The target is Rhizosphere induced protein RhiB, from Flavobacteriaceae.

Target sequence: MIPTFTNFNSDTPVGAIISYAGIISTPVSSPPDTAQVYTAAKSETGITNNIEGYGWMVCDGRLLYCRAYPELFQALGFLYSLEGEPTDVNDNLPADQQFRIPDYRGYFLRGSSGSSENDPDFDKRTLVNQKEPTATNLNKIGSVQEDTLQEHKHQYSKASKPTSPVQPGSTPVPLAVDTPDLTGGATSAIDANPINGNVRISLETRPKNMYVNYLIKYAYVR

Starting binder sequence: DDDDDDDEEIEELIREFAEAYRAFQLGGFDYEANWENVLKVEDKMYKKVPKWSAYMAAINRGRELL

Modelled complex:
Amino acid sequence: MIPTFTNFNSDTPVGAIISYAGIISTPVSSPPDTAQVYTAAKSETGITNNIEGYGWMVCDGRLLYCRAYPELFQALGFLYSLEGEPTDVNDNLPADQQFRIPDYRGYFLRGSSGSSENDPDFDKRTLVNQKEPTATNLNKIGSVQEDTLQEHKHQYSKASKPTSPVQPGSTPVPLAVDTPDLTGGATSAIDANPINGNVRISLETRPKNMYVNYLIKYAYVR
Amino acid sequence: DDDDDDDEEIEELIREFAEAYRAFQLGGFDYEANWENVLKVEDKMYKKVPKWSAYMAAINRGRELL
């Protein structure tokens, strides 16, 4: 037998993630909470998009059979299990065992902190299957962070009580302005940018952004 | 006991898997049918070697034939 050298080194690794700017037909479950027994998805809307035929699928948290997608399962294991789903790979997996791909819809992706100091809140992350931080979810791939407003305060001068009683018939004593204090938190930006008009407020703190689809490589295709 | 028969059968399945996977890799026109063929061979392989480590070894050996 002549050994066959595959073009593995010329193809994107299974488990890789890309951004895709085009429209993709997806299954109707969102988020997926039940097993979807299927081959790679195909369009059901009459709009044809062949990206899934080239070994990519949308990161929508769907379940896949381990035996049907062994290369992807080898890359991911049970990393993206929800609560009550398996967490350990072993030799005695049931024939119908399933695993999840990530659900990246609505997220920004961030490089893991590892041993760096680039995420100062690395120890306050959660897992998709655990709502509370634990020691086991520190720096874990697939962990999540909520948006936050960085803590800050502003100095202001507050009035203080007069040092002398006000007597009837006297000129009122102005309140002394002599005690620095801090606000309790963020204030409205009343005139933060008057040239540009109103401050933008919404349900989350976020940069300006534009949607893409995140796709995961599930098979090697030429 | 039946080592030769089992070895020959899994070796044939590994080759069958490589052929199915190559067809899927080369022809995106009918990817659904080609992928279904891959799944069918994978099912036969898993029934033959149902320990996960042995199954993945067979899959990896089939990929080395691509």

All structures and outcomes here are computed predictions, with no experimental check.

Round 1 introduces Tyr31→Pro + Met56→Leu into the binder, which then scores far below the starting design. Originally, Tyr31 in helix 2 rests against the target's Ala40, Glu52 and Gly53, and Met56 in helix 3 against its Pro70 and Gln74. The variant cannot be placed reliably. Proline removes an aromatic ring and can distort a helix, making it the likelier cause, though the mutations are not separated.

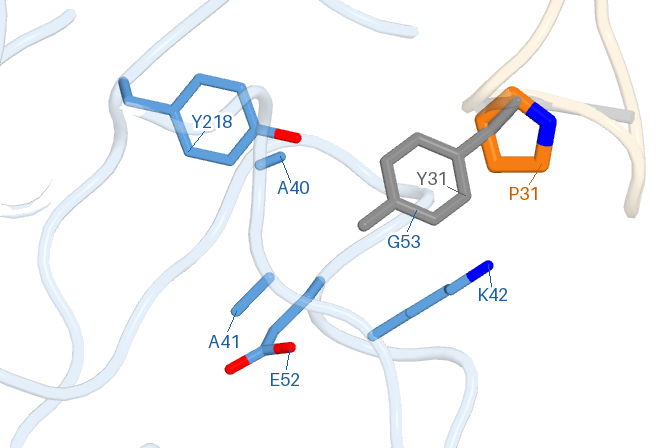
Tyr31→Pro overlaid on the earlier pose, with the old side chain gray, the new one orange and target residues, including Ala40, Glu52 and Gly53, blue. Throughout, dashed lines are the polar contacts of just the one model drawn; a bond that most other predictions lack is treated as absent in the text.

With Glu42→Tyr + Trp52→Tyr in round 2, the modelled interface deteriorates. Tyr42 keeps the contacts with the target's Ala68 and Pro70 and adds a hydrogen bond to its Glu71. In helix 3, however, the smaller Tyr52 gives up target Cys66, Arg67 and Pro70 while picking up Val89. The binder's Arg63 also loses its salt bridge to target Glu71. These losses plausibly outweigh the new bond.

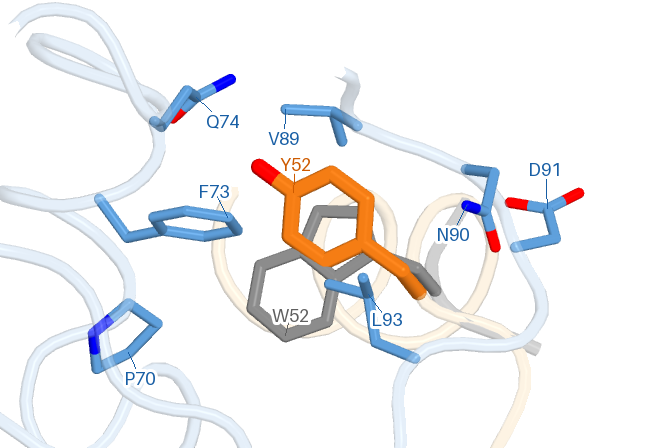
Trp52→Tyr beside target Phe73, Val89, Asp91 and Leu93.

Round 3, Glu32→Phe + Tyr55→Phe, scores about level with the start, which remains the running best. Glu32 only grazes target Thr39, and Phe32 finds no lasting partner. Phe55 still lies against target Arg67 and Pro70 but lacks the hydroxyl that bonded to the Arg67 backbone. The backbone bond between binder Gln25 and target Arg222 also goes. Neither bond appears essential here.

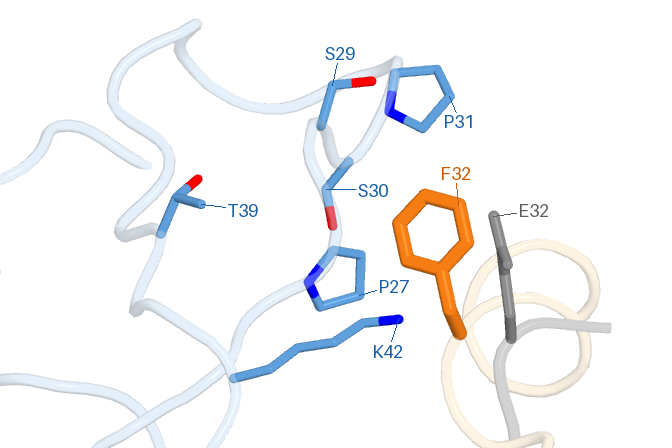
Glu32→Phe with target Pro27, Thr39 and Lys42.

Tyr55→Asp, alone in round 4, is far inferior by the score. Where tyrosine covered the target's Arg67 and Pro70, aspartate leaves no dependable binding arrangement. Since phenylalanine was tolerated, the ring seems to matter more than the hydroxyl.

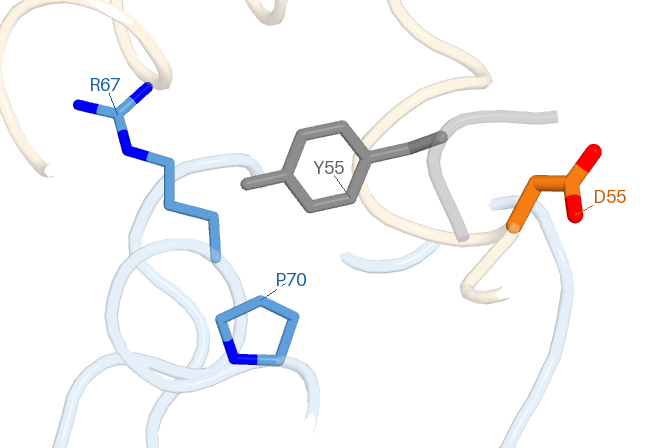
Tyr55→Asp overlaid on the earlier pose, beside target Arg67 and Pro70.

In round 5, Trp35→Lys scores far below the running best. The helix 2 tryptophan hydrogen-bonds to target Tyr69 and lies against that residue, Tyr218 and Ala219. With lysine the binder's placement becomes uncertain, perhaps because a flexible chain ending in a compact charge cannot replace a flat group on this surface.

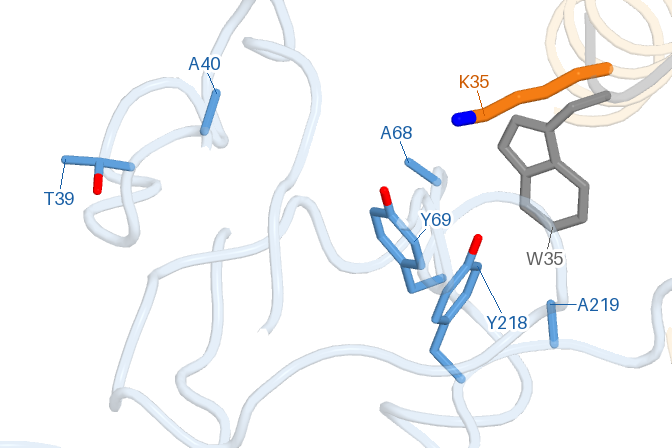
Trp35→Lys near target Tyr69, Tyr218 and Ala219.

Round 6 tries Trp52→His, and the modelled interface deteriorates sharply. Tryptophan spans the target's Cys66, Arg67, Pro70, Phe73, Asp91 and Leu93, whereas the histidine variant yields no trustworthy complex. Together with the tyrosine result, this suggests that the site needs a large, mostly nonpolar ring system.

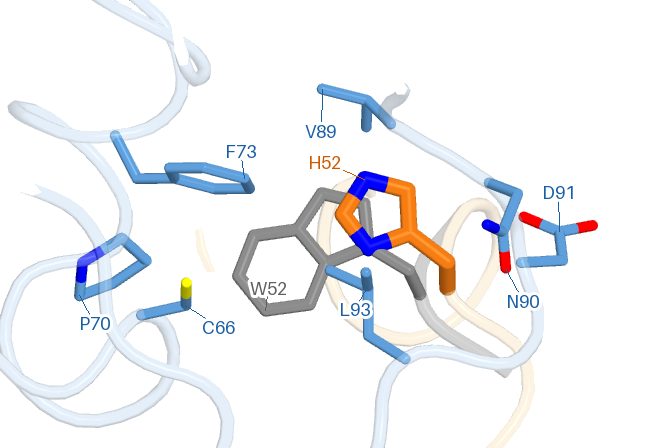
Trp52→His overlaid on the earlier pose, among target Cys66, Pro70, Phe73 and Leu93.

Asp43→Pro in round 7 scores far below the start. Asp43 forms a salt bridge with target Arg67, and the variant has no reliable docking position. Proline both removes the charge and may bend helix 2, so either effect could be responsible.

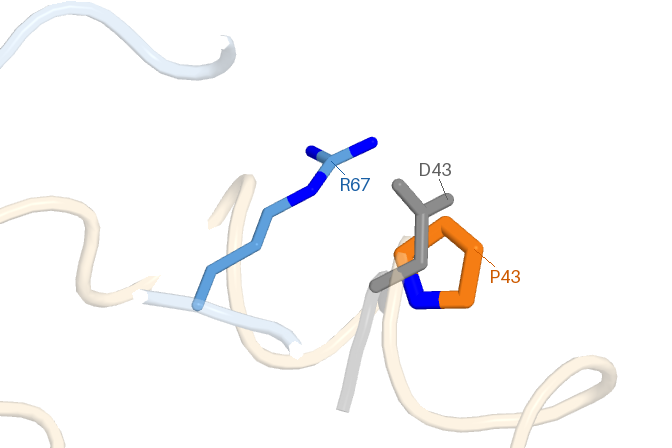
Asp43→Pro overlaid on the earlier pose, beside target Arg67.

Round 8 combines Glu32→Thr + Lys51→Glu and is inferior by the score. Binder position 32 stays marginal, now brushing target Gly53. In the binder's loop, Lys51 had touched target Asp91 and hydrogen-bonded to Asn92, but Glu51 holds neither. Bonds from binder Tyr46 and Trp52 to the same target loop also vanish. Repulsion between the new glutamate and target Asp91 is a reasonable explanation.

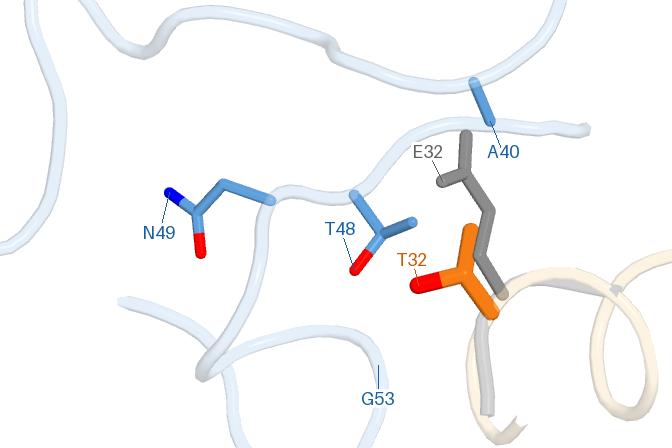
Glu32→Thr near target Ala40 and Gly53, with the old binder overlaid on the new pose.

In round 9, Glu32→Arg + Glu42→Ser scores below the running best. Arg32 turns a peripheral position into a salt bridge with target Glu52. Meanwhile the short Ser42 leaves the target's Ala68 and Pro70 and only skims Arg67. An added charge pair at the edge apparently does not repay the lost packing.

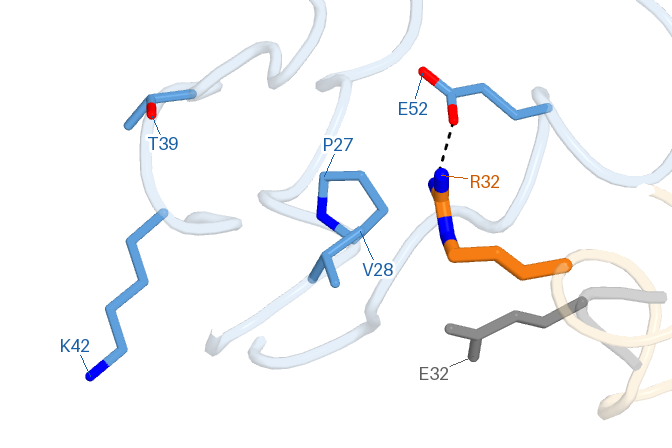
Glu32→Arg with target Thr39, Lys42 and Glu52.

Round 10 brings Trp35→Arg + Tyr46→Phe, and the modelled interface improves, making this the running best. Arg35 lies against target Tyr69 and hydrogen-bonds to the Ala68 backbone. Its flat guanidinium group may substitute for a ring in a way lysine cannot. Phe46 retains target Arg67 and Ala95 but loses the bond to the Leu93 backbone.

The binder also shifts. Its Trp52 now bonds to that Leu93 backbone and gains a bond to target Asp91, while leaving Pro70. Binder Lys51 loses its bond to target Asn92, and binder Glu42 moves off target Ala68 and close to the like-charged Glu71. Neither mutation can take sole credit.

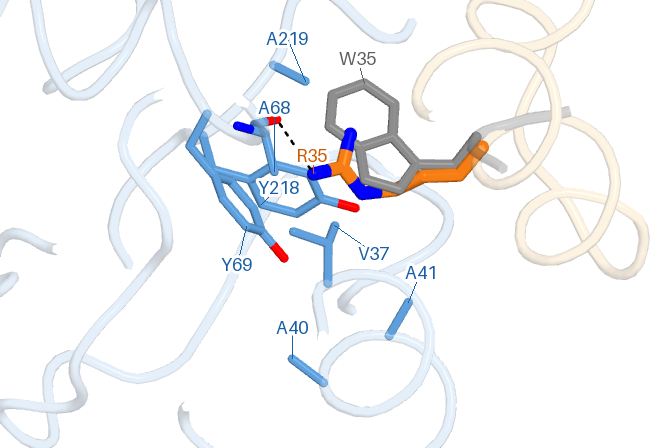
Trp35→Arg beside target Ala68, Tyr69 and Tyr218.

Adding Gln25→Arg + Met56→Leu in round 11 scores above the running best, and both are carried forward. In helix 1, Arg25 preserves glutamine's bonds to the backbone of target Tyr220 and Arg222. It adds contact with target Phe8 and a salt bridge to Asp11, despite sitting near the positive Arg222. Leu56 covers the target's Pro70, Phe73 and Gln74 just as methionine did. The visible gains are at position 25, though leucine may also contribute. Its acceptance here points further toward proline as the problem in round 1.

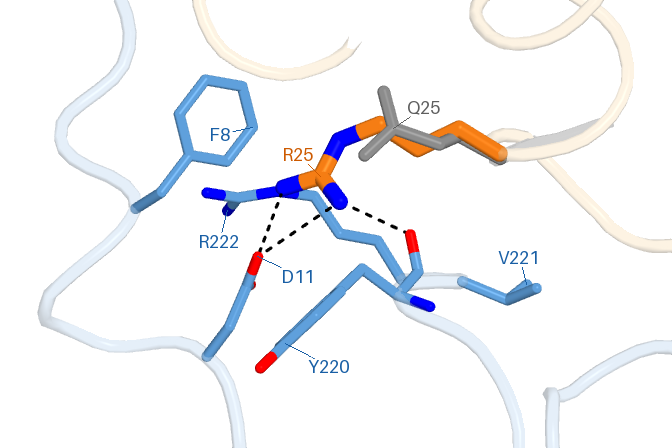
Gln25→Arg with target Phe8, Asp11 and Arg222.

Arg63→His in round 12 is superior by the score and joins the running best. Both side chains lie against the target's Glu71 and Tyr220, but arginine no longer makes its original salt bridge by this stage, whereas histidine hydrogen-bonds to Glu71. The compact ring may present its donor at a better distance. The gain comes even though binder Tyr21 lets go of target Glu71 and binder Arg35 loses a bond to target Tyr69.

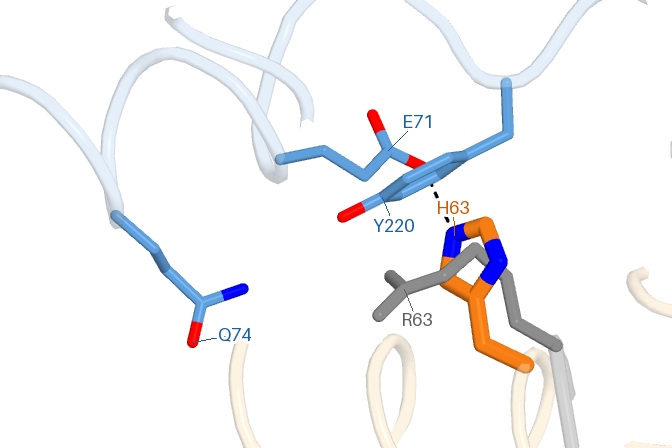
Arg63→His beside target Glu71, Gln74 and Tyr220.

With Tyr21→Leu + Leu39→Ile in round 13, the modelled interface deteriorates. Tyr21 in helix 1 rests on target Tyr220 and bonds to its backbone, while Leu21 merely brushes target Glu71. Ile39 keeps leucine's contact with target Ala68, which binder Glu42 also regains. Losing the tyrosine is therefore the more likely cost.

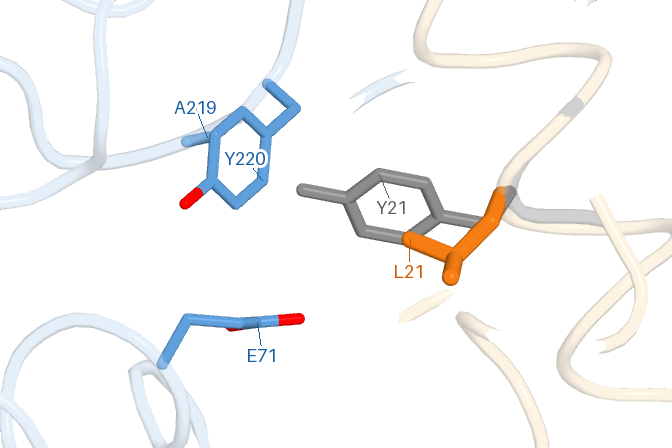
Tyr21→Leu near target Glu71, Ala219 and Tyr220.

Round 14, Phe24→Asn + Asn60→Ser, scores below the running best. Phe24 covers the target's nonpolar Ala219 and Val221, but the small, polar asparagine hardly reaches Val221. Ser60 preserves the hydrogen bond to target Gln74. Binder Arg25 loses its salt bridge, while binder Tyr21 and Tyr31 gain contacts with target Glu71 and Tyr218, respectively. The uncovered hydrophobic patch probably accounts for much of the decline.

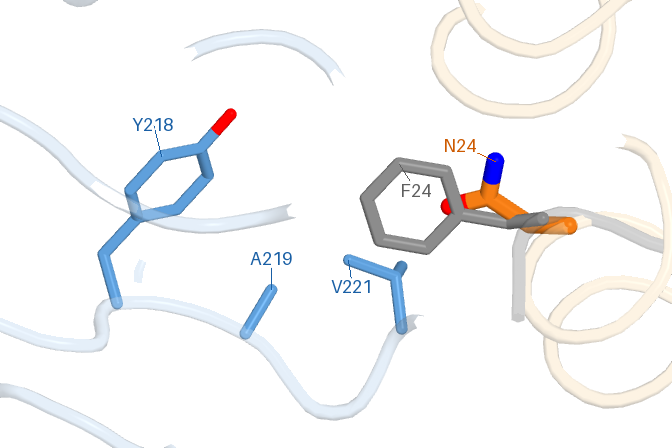
Phe24→Asn beside target Tyr218, Ala219 and Val221.

In round 15, Tyr21→His is inferior by the score. Histidine still touches target Tyr220 but makes no bond to its backbone. As with leucine, the result suggests that this position benefits from tyrosine's combination of a ring and a far-reaching hydroxyl.

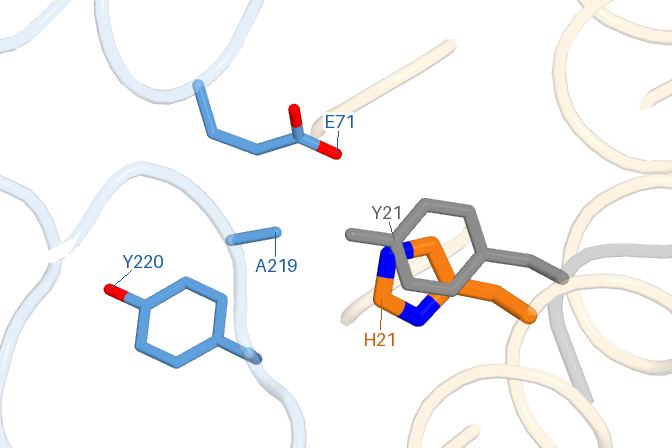
Tyr21→His with target Glu71, Ala219 and Tyr220.

Phe17→Lys + Asp43→Gln in round 16 scores far below the running best. The binder adopts a different pose. Lys17 bonds to the backbone of target Arg67, where Phe17 had only grazed target Glu71, and neutral Gln43 has no stable partner in place of the salt bridge to Arg67. This fits an anchoring role for Asp43, although replacing a hydrophobic helix 1 residue could also disturb the binder's own fold.

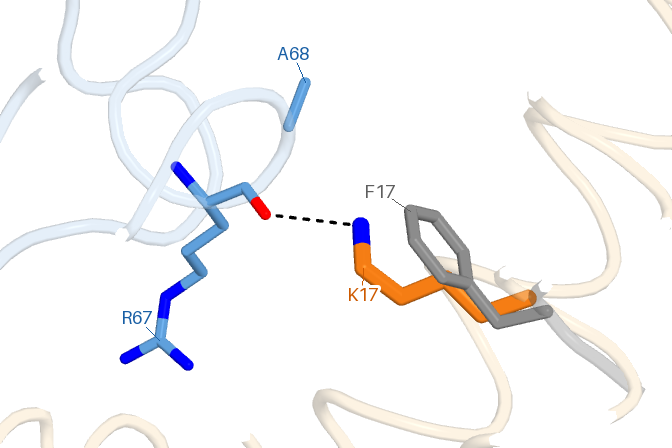
Phe17→Lys near target Arg67 and Ala68, with the old binder overlaid on the new pose.

Round 17 tests Leu26→Asp + Arg35→Trp, which scores about the same and is not kept. Binder position 26 loses only a faint contact with target Arg222. Trp35 meets target Tyr69 and Tyr218 but lacks arginine's bond to Ala68. Binder Arg25 trades its salt bridge for contact with target Val221, and binder Glu42 returns to target Ala68. Tryptophan and arginine both seem workable, which cautions against attributing round 10 to Arg35 alone.

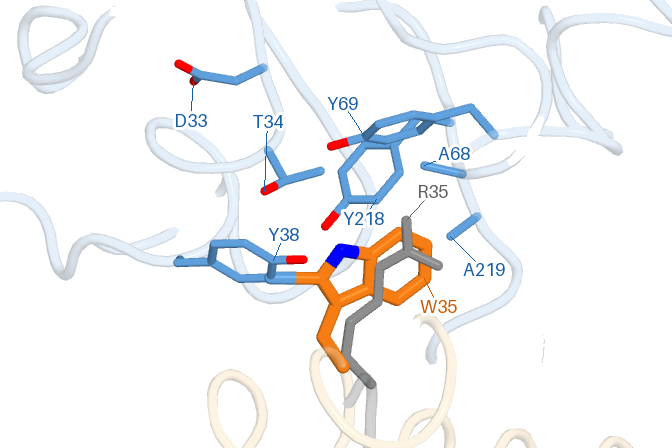
Arg35→Trp beside target Ala68, Tyr69 and Tyr218.

In round 18, Arg25→Ala + Glu42→Gln leaves the score essentially unchanged, so the running best stands. Ala25 keeps the backbone bond to target Arg222, shedding both the Asp11 salt bridge and the close approach of positive charges. Gln42 stays on target Pro70, removes the like-charge pairing with Glu71 and bonds to the backbones of Arg67 and Ala68. Gains and losses may cancel, or both mutations may matter little.

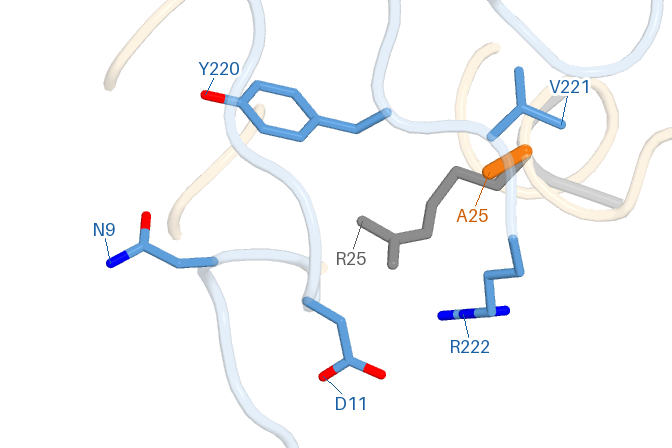
Arg25→Ala near target Asp11, Tyr220 and Arg222.

The best design overall comes from round 12. It carries Gln25→Arg + Trp35→Arg + Tyr46→Phe + Met56→Leu + Arg63→His, scores far above the start and has a confidently predicted interface.

Final binder sequence: DDDDDDDEEIEELIREFAEAYRAFRLGGFDYEANRENVLKVEDKMFKKVPKWSAYLAAINRGHELL

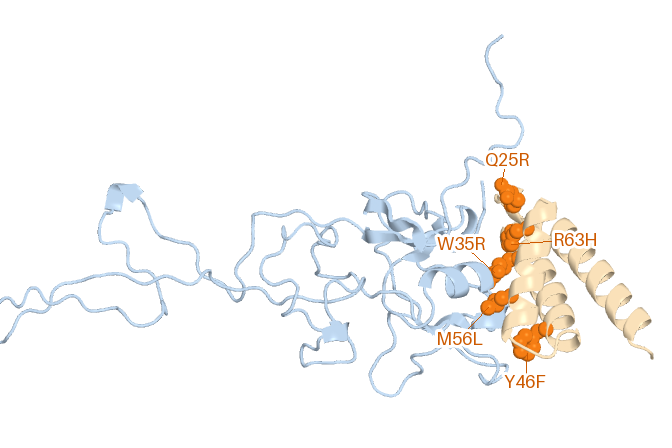
The final complex, with the target pale blue, the binder pale orange and side chains that differ from the start as orange spheres.

The predictions favor a binder that surrounds the target's Cys66 to Gln74 stretch with aromatic and nonpolar side chains. They call for tryptophan at binder position 52, also reaching the target's Asp91 to Ala95 loop, and an aromatic ring at 55, supported by Phe46 and Leu56. Aspartate at 43 suits target Arg67, and histidine at 63 suits target Glu71. Position 35 appears to need a flat group, arginine or tryptophan, against target Tyr69, and position 42 a side chain long enough to reach target Pro70. Along the target's Ala219 to Val221, the predictions favor the binder's Tyr21 and Phe24.

They disfavor prolines in helix 2, smaller rings at 52, aspartate at 55 and lysine at 35. Paired mutations also argue, less directly, against an acid at 51 or a small polar residue at 24. Peripheral salt bridges from positions 25 and 32 look less valuable than preserving the central packing.